Mutating a minibinder against GrlR

The target was the T3SS negative regulator GrlR.

Target sequence: MTIRNGLYHIRIEMLDAVQGGNQGVMVLRDGTMRGGDSFFFAYGSYTSADGKWKGELTNEEHSPSFDERPVWGRKVVTIGFSGTYTDDTAYGEGIALAGKQSIRFKGNLRLLVPD

Starting binder sequence: MKEYSYADLDEDGKVTMFAFFYYEDGLFYVVKSGKANISPLEYFELLLEADFDKAVAYEPDDEDMPDEAKEFVEDVLEEN

A model of the two together, with the target as the first chain:
Amino acid sequence: MTIRNGLYHIRIEMLDAVQGGNQGVMVLRDGTMRGGDSFFFAYGSYTSADGKWKGELTNEEHSPSFDERPVWGRKVVTIGFSGTYTDDTAYGEGIALAGKQSIRFKGNLRLLVPD
Amino acid sequence: MKEYSYADLDEDGKVTMFAFFYYEDGLFYVVKSGKANISPLEYFELLLEADFDKAVAYEPDDEDMPDEAKEFVEDVLEEN
Repeated sequence: MTIRNGLYHIRIEMLDAVQGGNQGVMVLRDGTMRGGDSFFFAYGSYTSADGKWKGELTNEEHSPSFDERPVWGRKVVTIGFSGTYTDDTAYGEGIALAGKQSIRFKGNLRLLVPD
Repeated sequence: MKEYSYADLDEDGKVTMFAFFYYEDGLFYVVKSGKANISPLEYFELLLEADFDKAVAYEPDDEDMPDEAKEFVEDVLEEN
């Protein structure tokens, strides 16, 4: 039993920093992830079994933020995560390596369109 | 109390050096640090196993502080 393939909504919440969050979409398909939001795109991989999943994700800027200096122009954020899933949701916790300081986060996924 | 996870990466995205600590009342409480060659997922798993209740306290200029933790002292002091 593995996590379902499909298009998911994803909400990210930072744990180590003041008010930080982001929303986007993510396609999960046979151990690969592809997704993004207004400013970043993401690609990576995962394994899943018995209600547990884990993986790695790369998040790269494709457009600069409106209200911020482009300090992260071609910066790549590398992410490791693990968590659980149900029939139509997934939860993960992970760490984002952006510069020297690592940032812990939570992610919640909700299936929008099953394959 | 702020828990800190600092890491250096190589060109392939592997963690080569890290430190887990918190800073309170002018002291660095080092939980774990060291050199490594691990993936981001392995690094996250290492952090999940860390026991932040079992830290050793150091003054910021303590020569006995682990070298990998010393690398991040200035960054923490600038934030605080």

All structures and binding effects described here were predicted by computation, and none was measured.

Round 1. Tyrosine 43 to phenylalanine: predicted binding stayed put. In the binder's first helix, Tyr43 lay against the target's Ile95, Leu97 and Ser102 and hydrogen-bonded to that serine. Phenylalanine, lacking the hydroxyl, lost the serine but kept both hydrophobic neighbours, while binder Ser5 picked up a hydrogen bond to target Ser102. That suggested the hydroxyl was dispensable as long as the ring remained. The starting design remained the parent sequence.

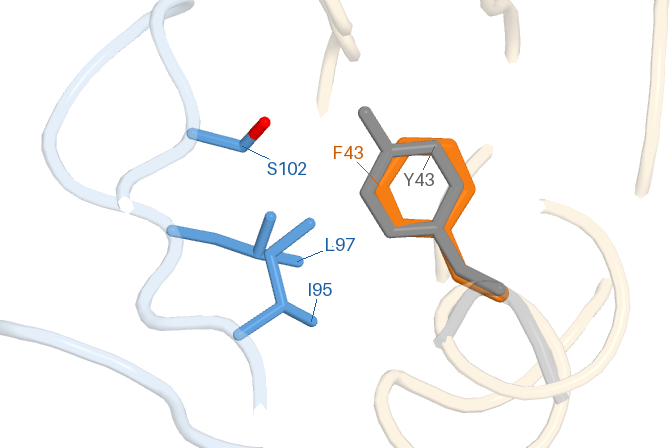
Tyrosine 43 to phenylalanine beside target Ile95, Leu97 and Ser102, with the old side chain in gray, the new one in orange and target residues in blue. Dashes in these pictures mark polar contacts in a single prediction; the text goes by what most predictions agree on, which may be fewer bonds.

Round 2. Serine 5 to valine together with proline 40 to histidine probably left the binder holding less tightly, according to the prediction. Ser5, in the first strand, had paired backbone to backbone with target Ser102, and Pro40, at the start of the first helix, had rested on target Glu56, Thr78 and Leu97. The variant could not be placed reliably on the target, so there were no new contacts to interpret. Neither mutation could be blamed alone, and both were dropped.

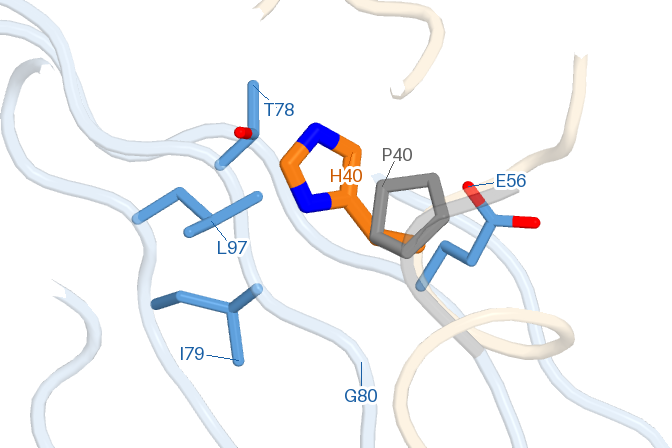
Proline 40 to histidine, with target Glu56, Thr78 and Leu97.

Round 3. Serine 5 to arginine: likely a better binder than the parent sequence, as modelled. The backbone pairing with target Ser102 survived, and the longer side chain formed a salt bridge with target Asp16 and lay against target Arg104. Reaching an acidic loop residue that serine was too short to touch seemed the likeliest source of the gain. Arg5 was carried forward.

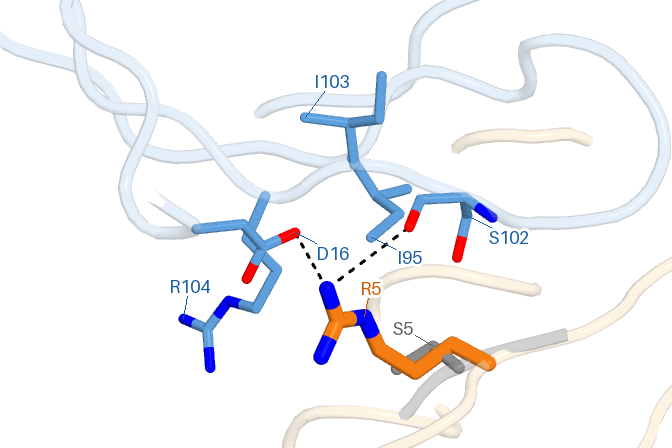
Serine 5 to arginine, with target Asp16, Ser102 and Arg104.

Round 4. In the variant combining tyrosine 6 to arginine and phenylalanine 44 to histidine, predicted recognition of the target was better. Tyr6 had touched target Lys100 and Gln101, whereas Arg6 touched only Lys100, which also gained a salt bridge from binder Asp8. His44 kept the phenylalanine's seat on target Gly80, Phe81, Glu93, Gly94 and Ile95, and added hydrogen bonds to the Ser82 side chain and the backbone of Ser82 and Glu93. Histidine can offer both a flat ring and polar nitrogens, but this round could not assign the credit to either mutation. Both were kept.

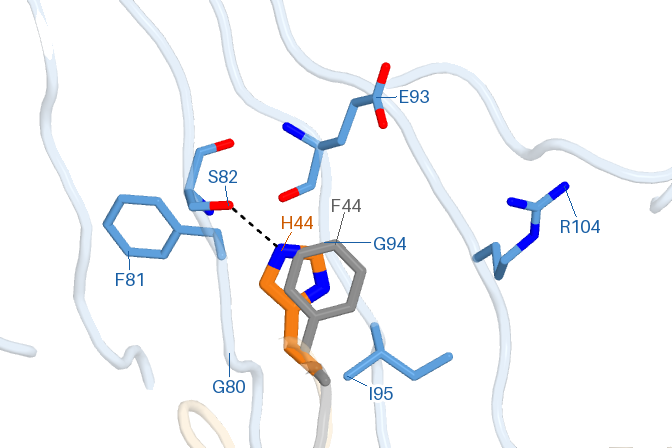
Phenylalanine 44 to histidine, with target Phe81, Ser82, Glu93 and Ile95.

Round 5. The alanine 7 to tyrosine variant was computed to be a stronger binder than the parent sequence. Ala7 had made a backbone hydrogen bond with target Lys100. Tyr7 instead laid its ring on target Leu97 and Ser102 and hydrogen-bonded to the backbone of Ala98 and Gly99 in the target's loop. Binder Glu3 and Arg5 also gained contact with target Gln101. Together these apparently outweighed the loss of the binder's Asp8 salt bridge and its Val15 contact with target Leu97. Tyr7 joined the parent sequence.

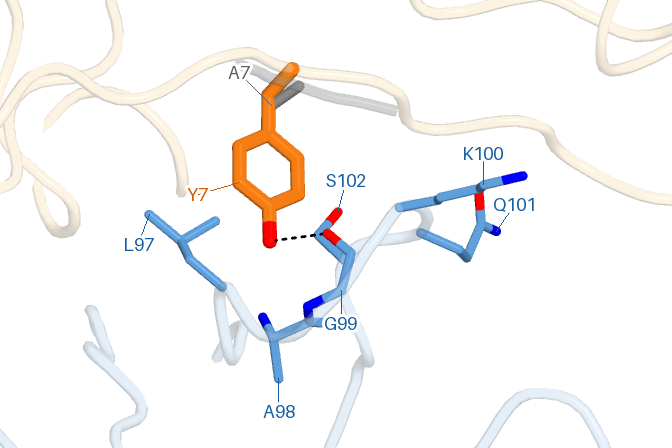
Alanine 7 to tyrosine, with target Leu97, Ala98, Gly99 and Ser102.

Round 6. Proline 40 to aspartate: predicted binding fell sharply. Proline had sat against target Glu56, Ile79 and Leu97. Aspartate found hydrogen bonds, including to target Thr78 and the Ile79 backbone, but brought its negative charge close to Glu56, and binder Leu9 lost touch with target Leu97. Repulsion and the cost of partly burying a carboxylate plausibly exceeded anything the new bonds repaid. Pro40 stayed.

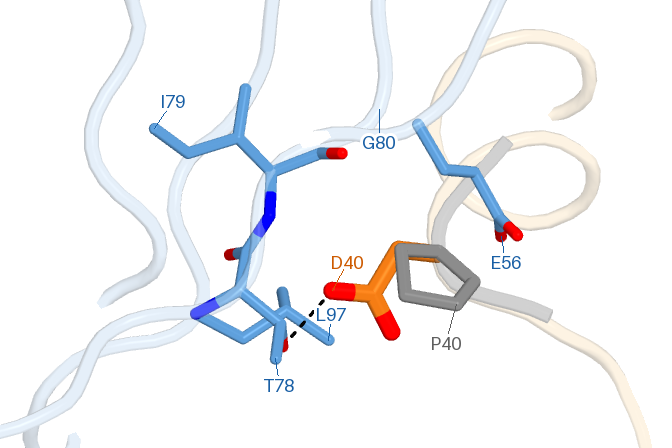
Proline 40 to aspartate, with target Glu56, Thr78, Ile79 and Leu97.

Round 7. Arginine 5 to lysine probably loosened binding, going by the model. Lysine preserved the salt bridge to target Asp16 and the backbone pairing with Ser102, and it lay against target Ile95, Ser102 and Arg104, where arginine had lain against Gln101 and Arg104. Such similar contacts did not readily explain the drop, though arginine's broader guanidinium group may have engaged the aspartate better. Arg5 was retained.

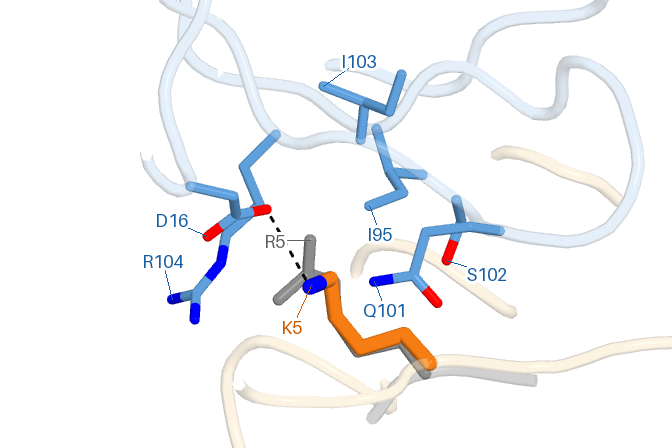
Arginine 5 to lysine, with target Asp16, Gln101, Ser102 and Arg104.

Round 8. Aspartate 75 to glutamate: expected to bind on par with the parent sequence. From the binder's second helix, Asp75 had formed a salt bridge with target Lys100. The longer glutamate only grazed that lysine, but binder Glu79 took over the bridge, which may have evened things out. The mutation was not adopted.

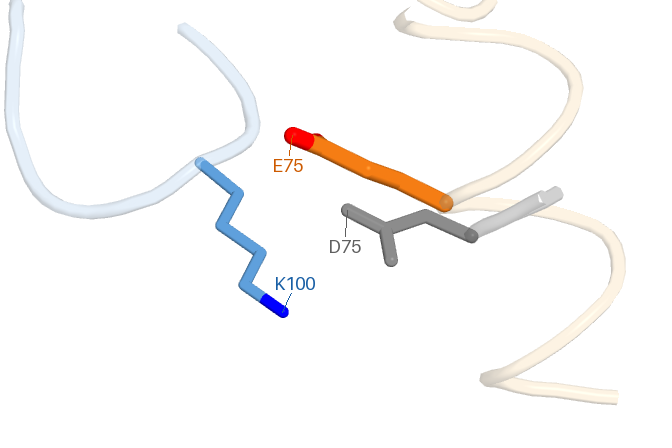
Aspartate 75 to glutamate, with target Lys100.

Round 9. In the leucine 47 to tyrosine variant, modelled recognition of the target improved. Leu47, in the first helix, had leaned on target Ile95 and Arg104. Tyrosine kept both contacts and added a hydrogen bond to Arg104. Binder Arg5 also no longer held its charge close to that arginine, although binder His44 lost contact with target Ile95. A ring with a polar tip seemed well suited to a spot where a hydrophobic residue adjoined a charged one. Tyr47 was carried forward.

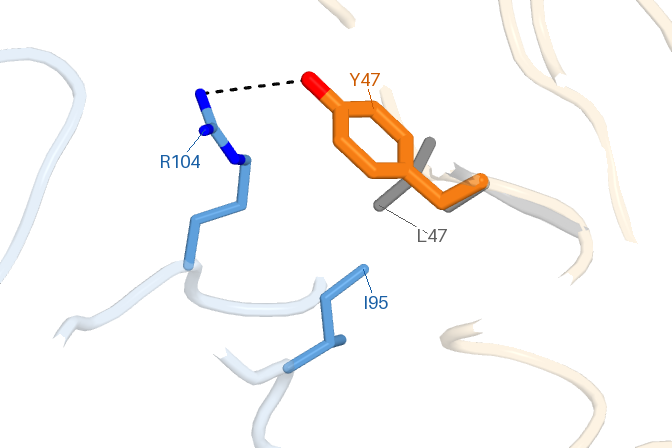
Leucine 47 to tyrosine, with target Ile95 and Arg104.

Round 10. The arginine 5 to alanine variant was predicted to be a far weaker binder than the parent sequence. Alanine still paired with the backbone of target Ser102, but the salt bridge to Asp16 and the contacts with Gln101 and Arg104 disappeared. Binder Glu3 also lost its hydrogen bond to target Gln101. The size of the drop implied that the side chain supplied much of this position's value. The mutation was discarded.

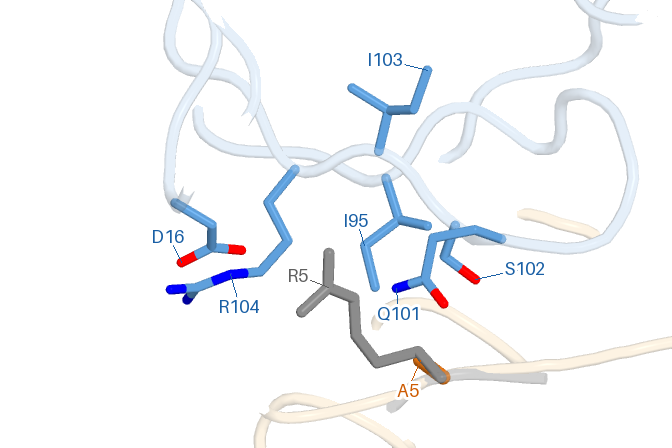
Arginine 5 to alanine, with target Asp16, Gln101, Ser102 and Arg104.

Round 11. Histidine 44 back to phenylalanine: computed binding held about level. Phenylalanine gave up the hydrogen bonds to target Ser82 and Glu93 but made close contact with both residues and with Ile95, while still covering Gly80, Phe81 and Gly94. Either ring apparently suited this glycine-rich patch. The result also hinted that Arg6 had mattered more in round 4, although the parent sequence had changed since then. His44 stayed.

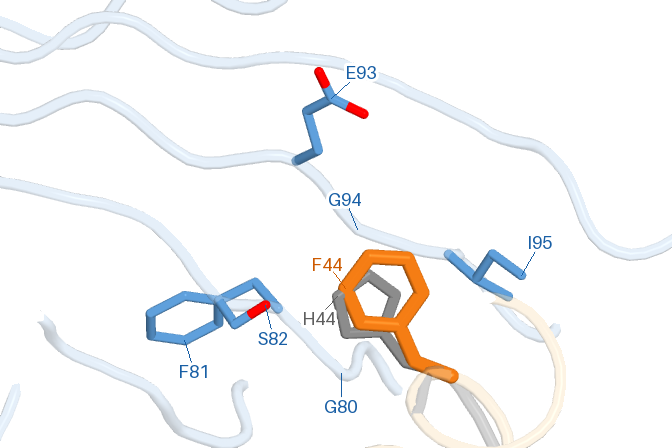
Histidine 44 to phenylalanine, with target Gly80, Phe81, Ser82, Glu93 and Gly94.

Round 12. Arginine 5 to glutamate probably left the binder holding far less tightly, by the prediction. Glutamate formed a salt bridge with target Arg104, but lost the one to Asp16 along with the backbone pairing to Ser102. Next door, binder Arg6 came away from target Lys100. Reversing the charge seemed to have disturbed the strand's fit, and a new ion pair did not rescue it. The parent sequence was unchanged.

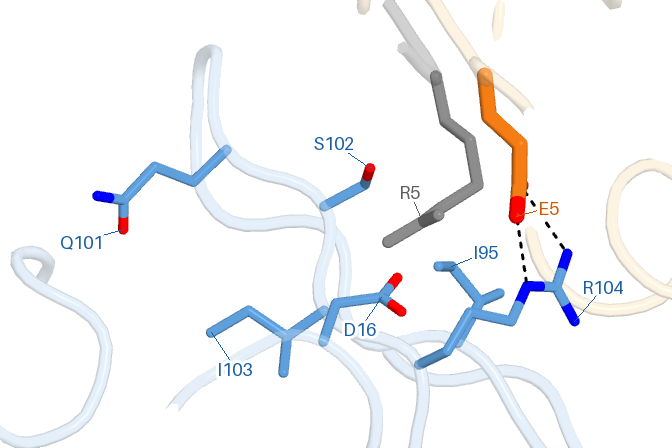
Arginine 5 to glutamate, with target Asp16, Ser102 and Arg104.

Round 13. Tyrosine 4 to asparagine: likely a poorer binder than the parent sequence, as computed. Both residues merely brushed target Gln101, so direct contacts did not account for the result. Elsewhere, binder Arg6 and Asp75 both lost their hold on target Lys100. Tyrosine generally favors strands more than asparagine does, so it may have helped by supporting the binder's own structure. Tyr4 was kept.

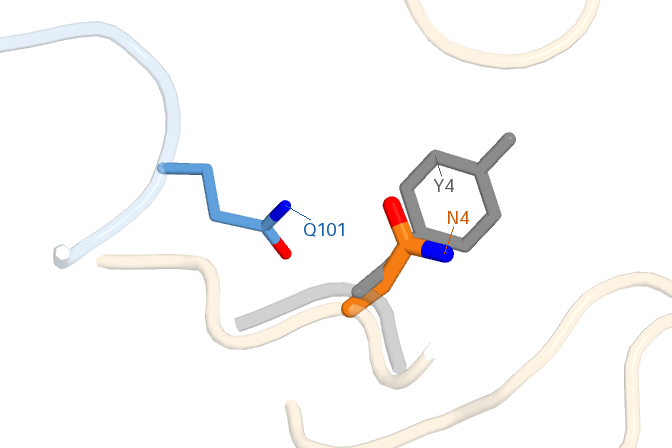
Tyrosine 4 to asparagine, with target Gln101.

Round 14. In the arginine 6 to histidine variant, predicted recognition of the target was much poorer. Arg6 had rested on target Lys100, whereas histidine rested on Gln101. Binder Tyr4 and Tyr7 also settled against that glutamine, while Glu3 lost its hydrogen bond to it and Arg5 its packing. The shorter, mostly neutral side chain may have changed how the strand met the target's loop. The mutation was rejected.

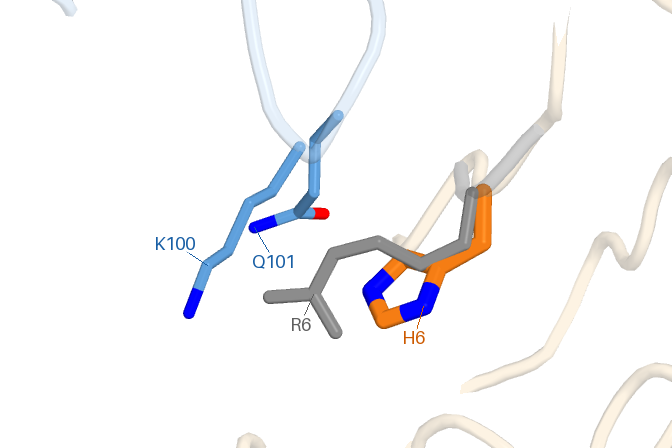
Arginine 6 to histidine, with target Lys100 and Gln101.

Round 15. The tyrosine 43 to lysine variant was modelled as a far weaker binder than the parent sequence. Tyr43 had covered target Ile95 and Leu97 and hydrogen-bonded to Ser102, and with lysine no trustworthy bound arrangement emerged. Since phenylalanine had been tolerated earlier, the likely problem was trading a ring for a flexible, charged chain over a hydrophobic patch. Tyr43 stayed.

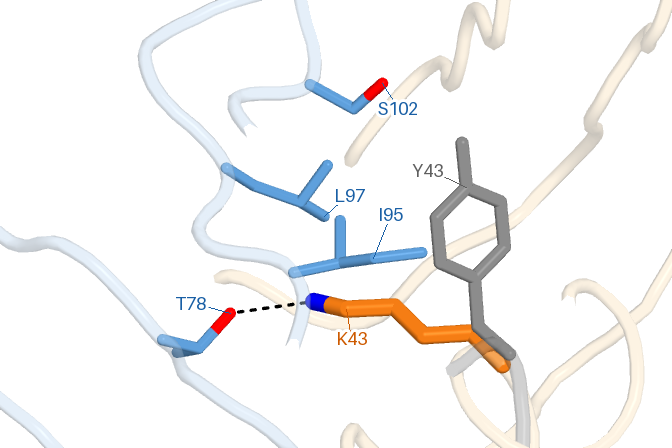
Tyrosine 43 to lysine, with target Ile95, Leu97 and Ser102.

Round 16. Leucine 41 to asparagine: predicted binding went down. Leucine had stretched across target Lys54, Gly55 and Glu56. Asparagine lay against only Gly55, hydrogen-bonding to its backbone and that of target Phe81, and binder His44 lost its bonds to target Ser82. Broad nonpolar coverage of this strand appeared to be worth more than the new polar contacts. Leu41 was retained.

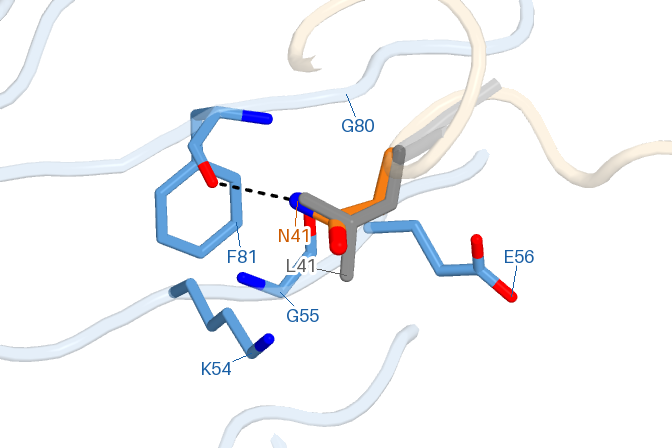
Leucine 41 to asparagine, with target Lys54, Gly55, Glu56 and Phe81.

Round 17. Arginine 6 to methionine probably made binding much looser, according to the model. Methionine kept the contact with target Lys100 and added Gln101, but binder Glu3 and Arg5 lost their hydrogen bonds to that glutamine. As with histidine, the neighbours shifted once the positive charge was gone. Arginine's own contact, with a like-charged lysine, did not explain its advantage, so its role may have been indirect. Arg6 stayed.

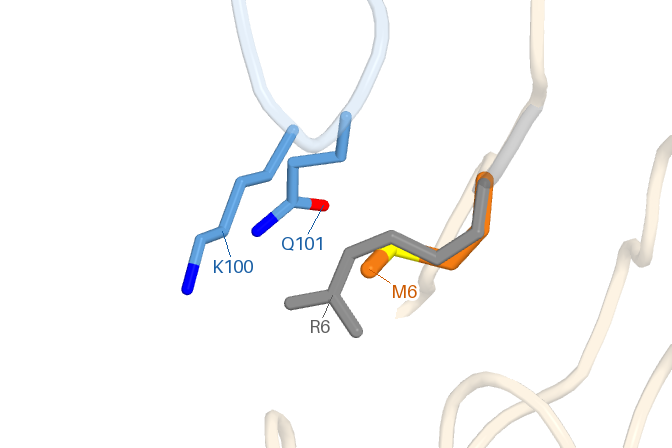
Arginine 6 to methionine, with target Lys100 and Gln101.

The best design overall came from round 9 and carried serine 5 to arginine, tyrosine 6 to arginine, alanine 7 to tyrosine, phenylalanine 44 to histidine and leucine 47 to tyrosine. It was predicted to bind far better than the starting design, with a confidently modelled interface.

Final binder sequence: MKEYRRYDLDEDGKVTMFAFFYYEDGLFYVVKSGKANISPLEYHELYLEADFDKAVAYEPDDEDMPDEAKEFVEDVLEEN

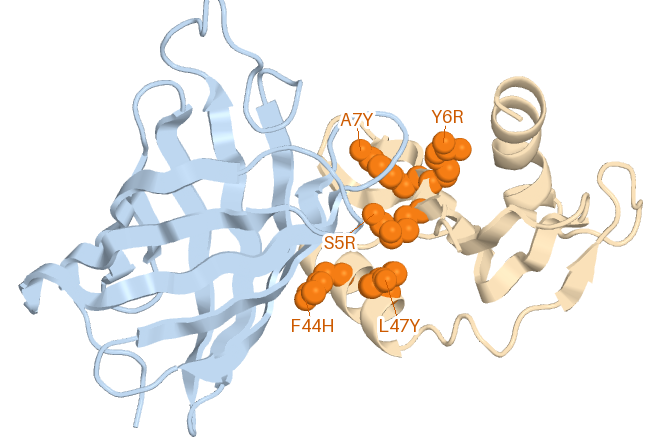
The whole final complex, with the target in pale blue, the binder in pale orange and the side chains that differ from the start as orange spheres.

Against GrlR, the predictions favored a binder strand paired with the target's loop at Ser102. That strand did best with arginine at position 5, reaching target Asp16, arginine at 6, beside target Lys100, and tyrosine at 7, covering target Leu97 and bonding to the loop backbone. Along the first helix, they favored proline at 40, a nonpolar leucine at 41, tyrosine or phenylalanine at 43 over target Ile95 and Leu97, histidine or phenylalanine at 44 over target Gly80 and Gly94, and tyrosine at 47 against target Arg104.

The predictions argued most strongly against removing or reversing the charge at binder position 5, putting histidine or methionine at 6, placing aspartate at 40 next to target Glu56, and replacing the ring at 43 with lysine. Lysine at 5 and asparagine at 4 or 41 also cost predicted binding. New hydrogen bonds and salt bridges tended to pay off when existing packing was preserved, and were no guarantee of a gain by themselves.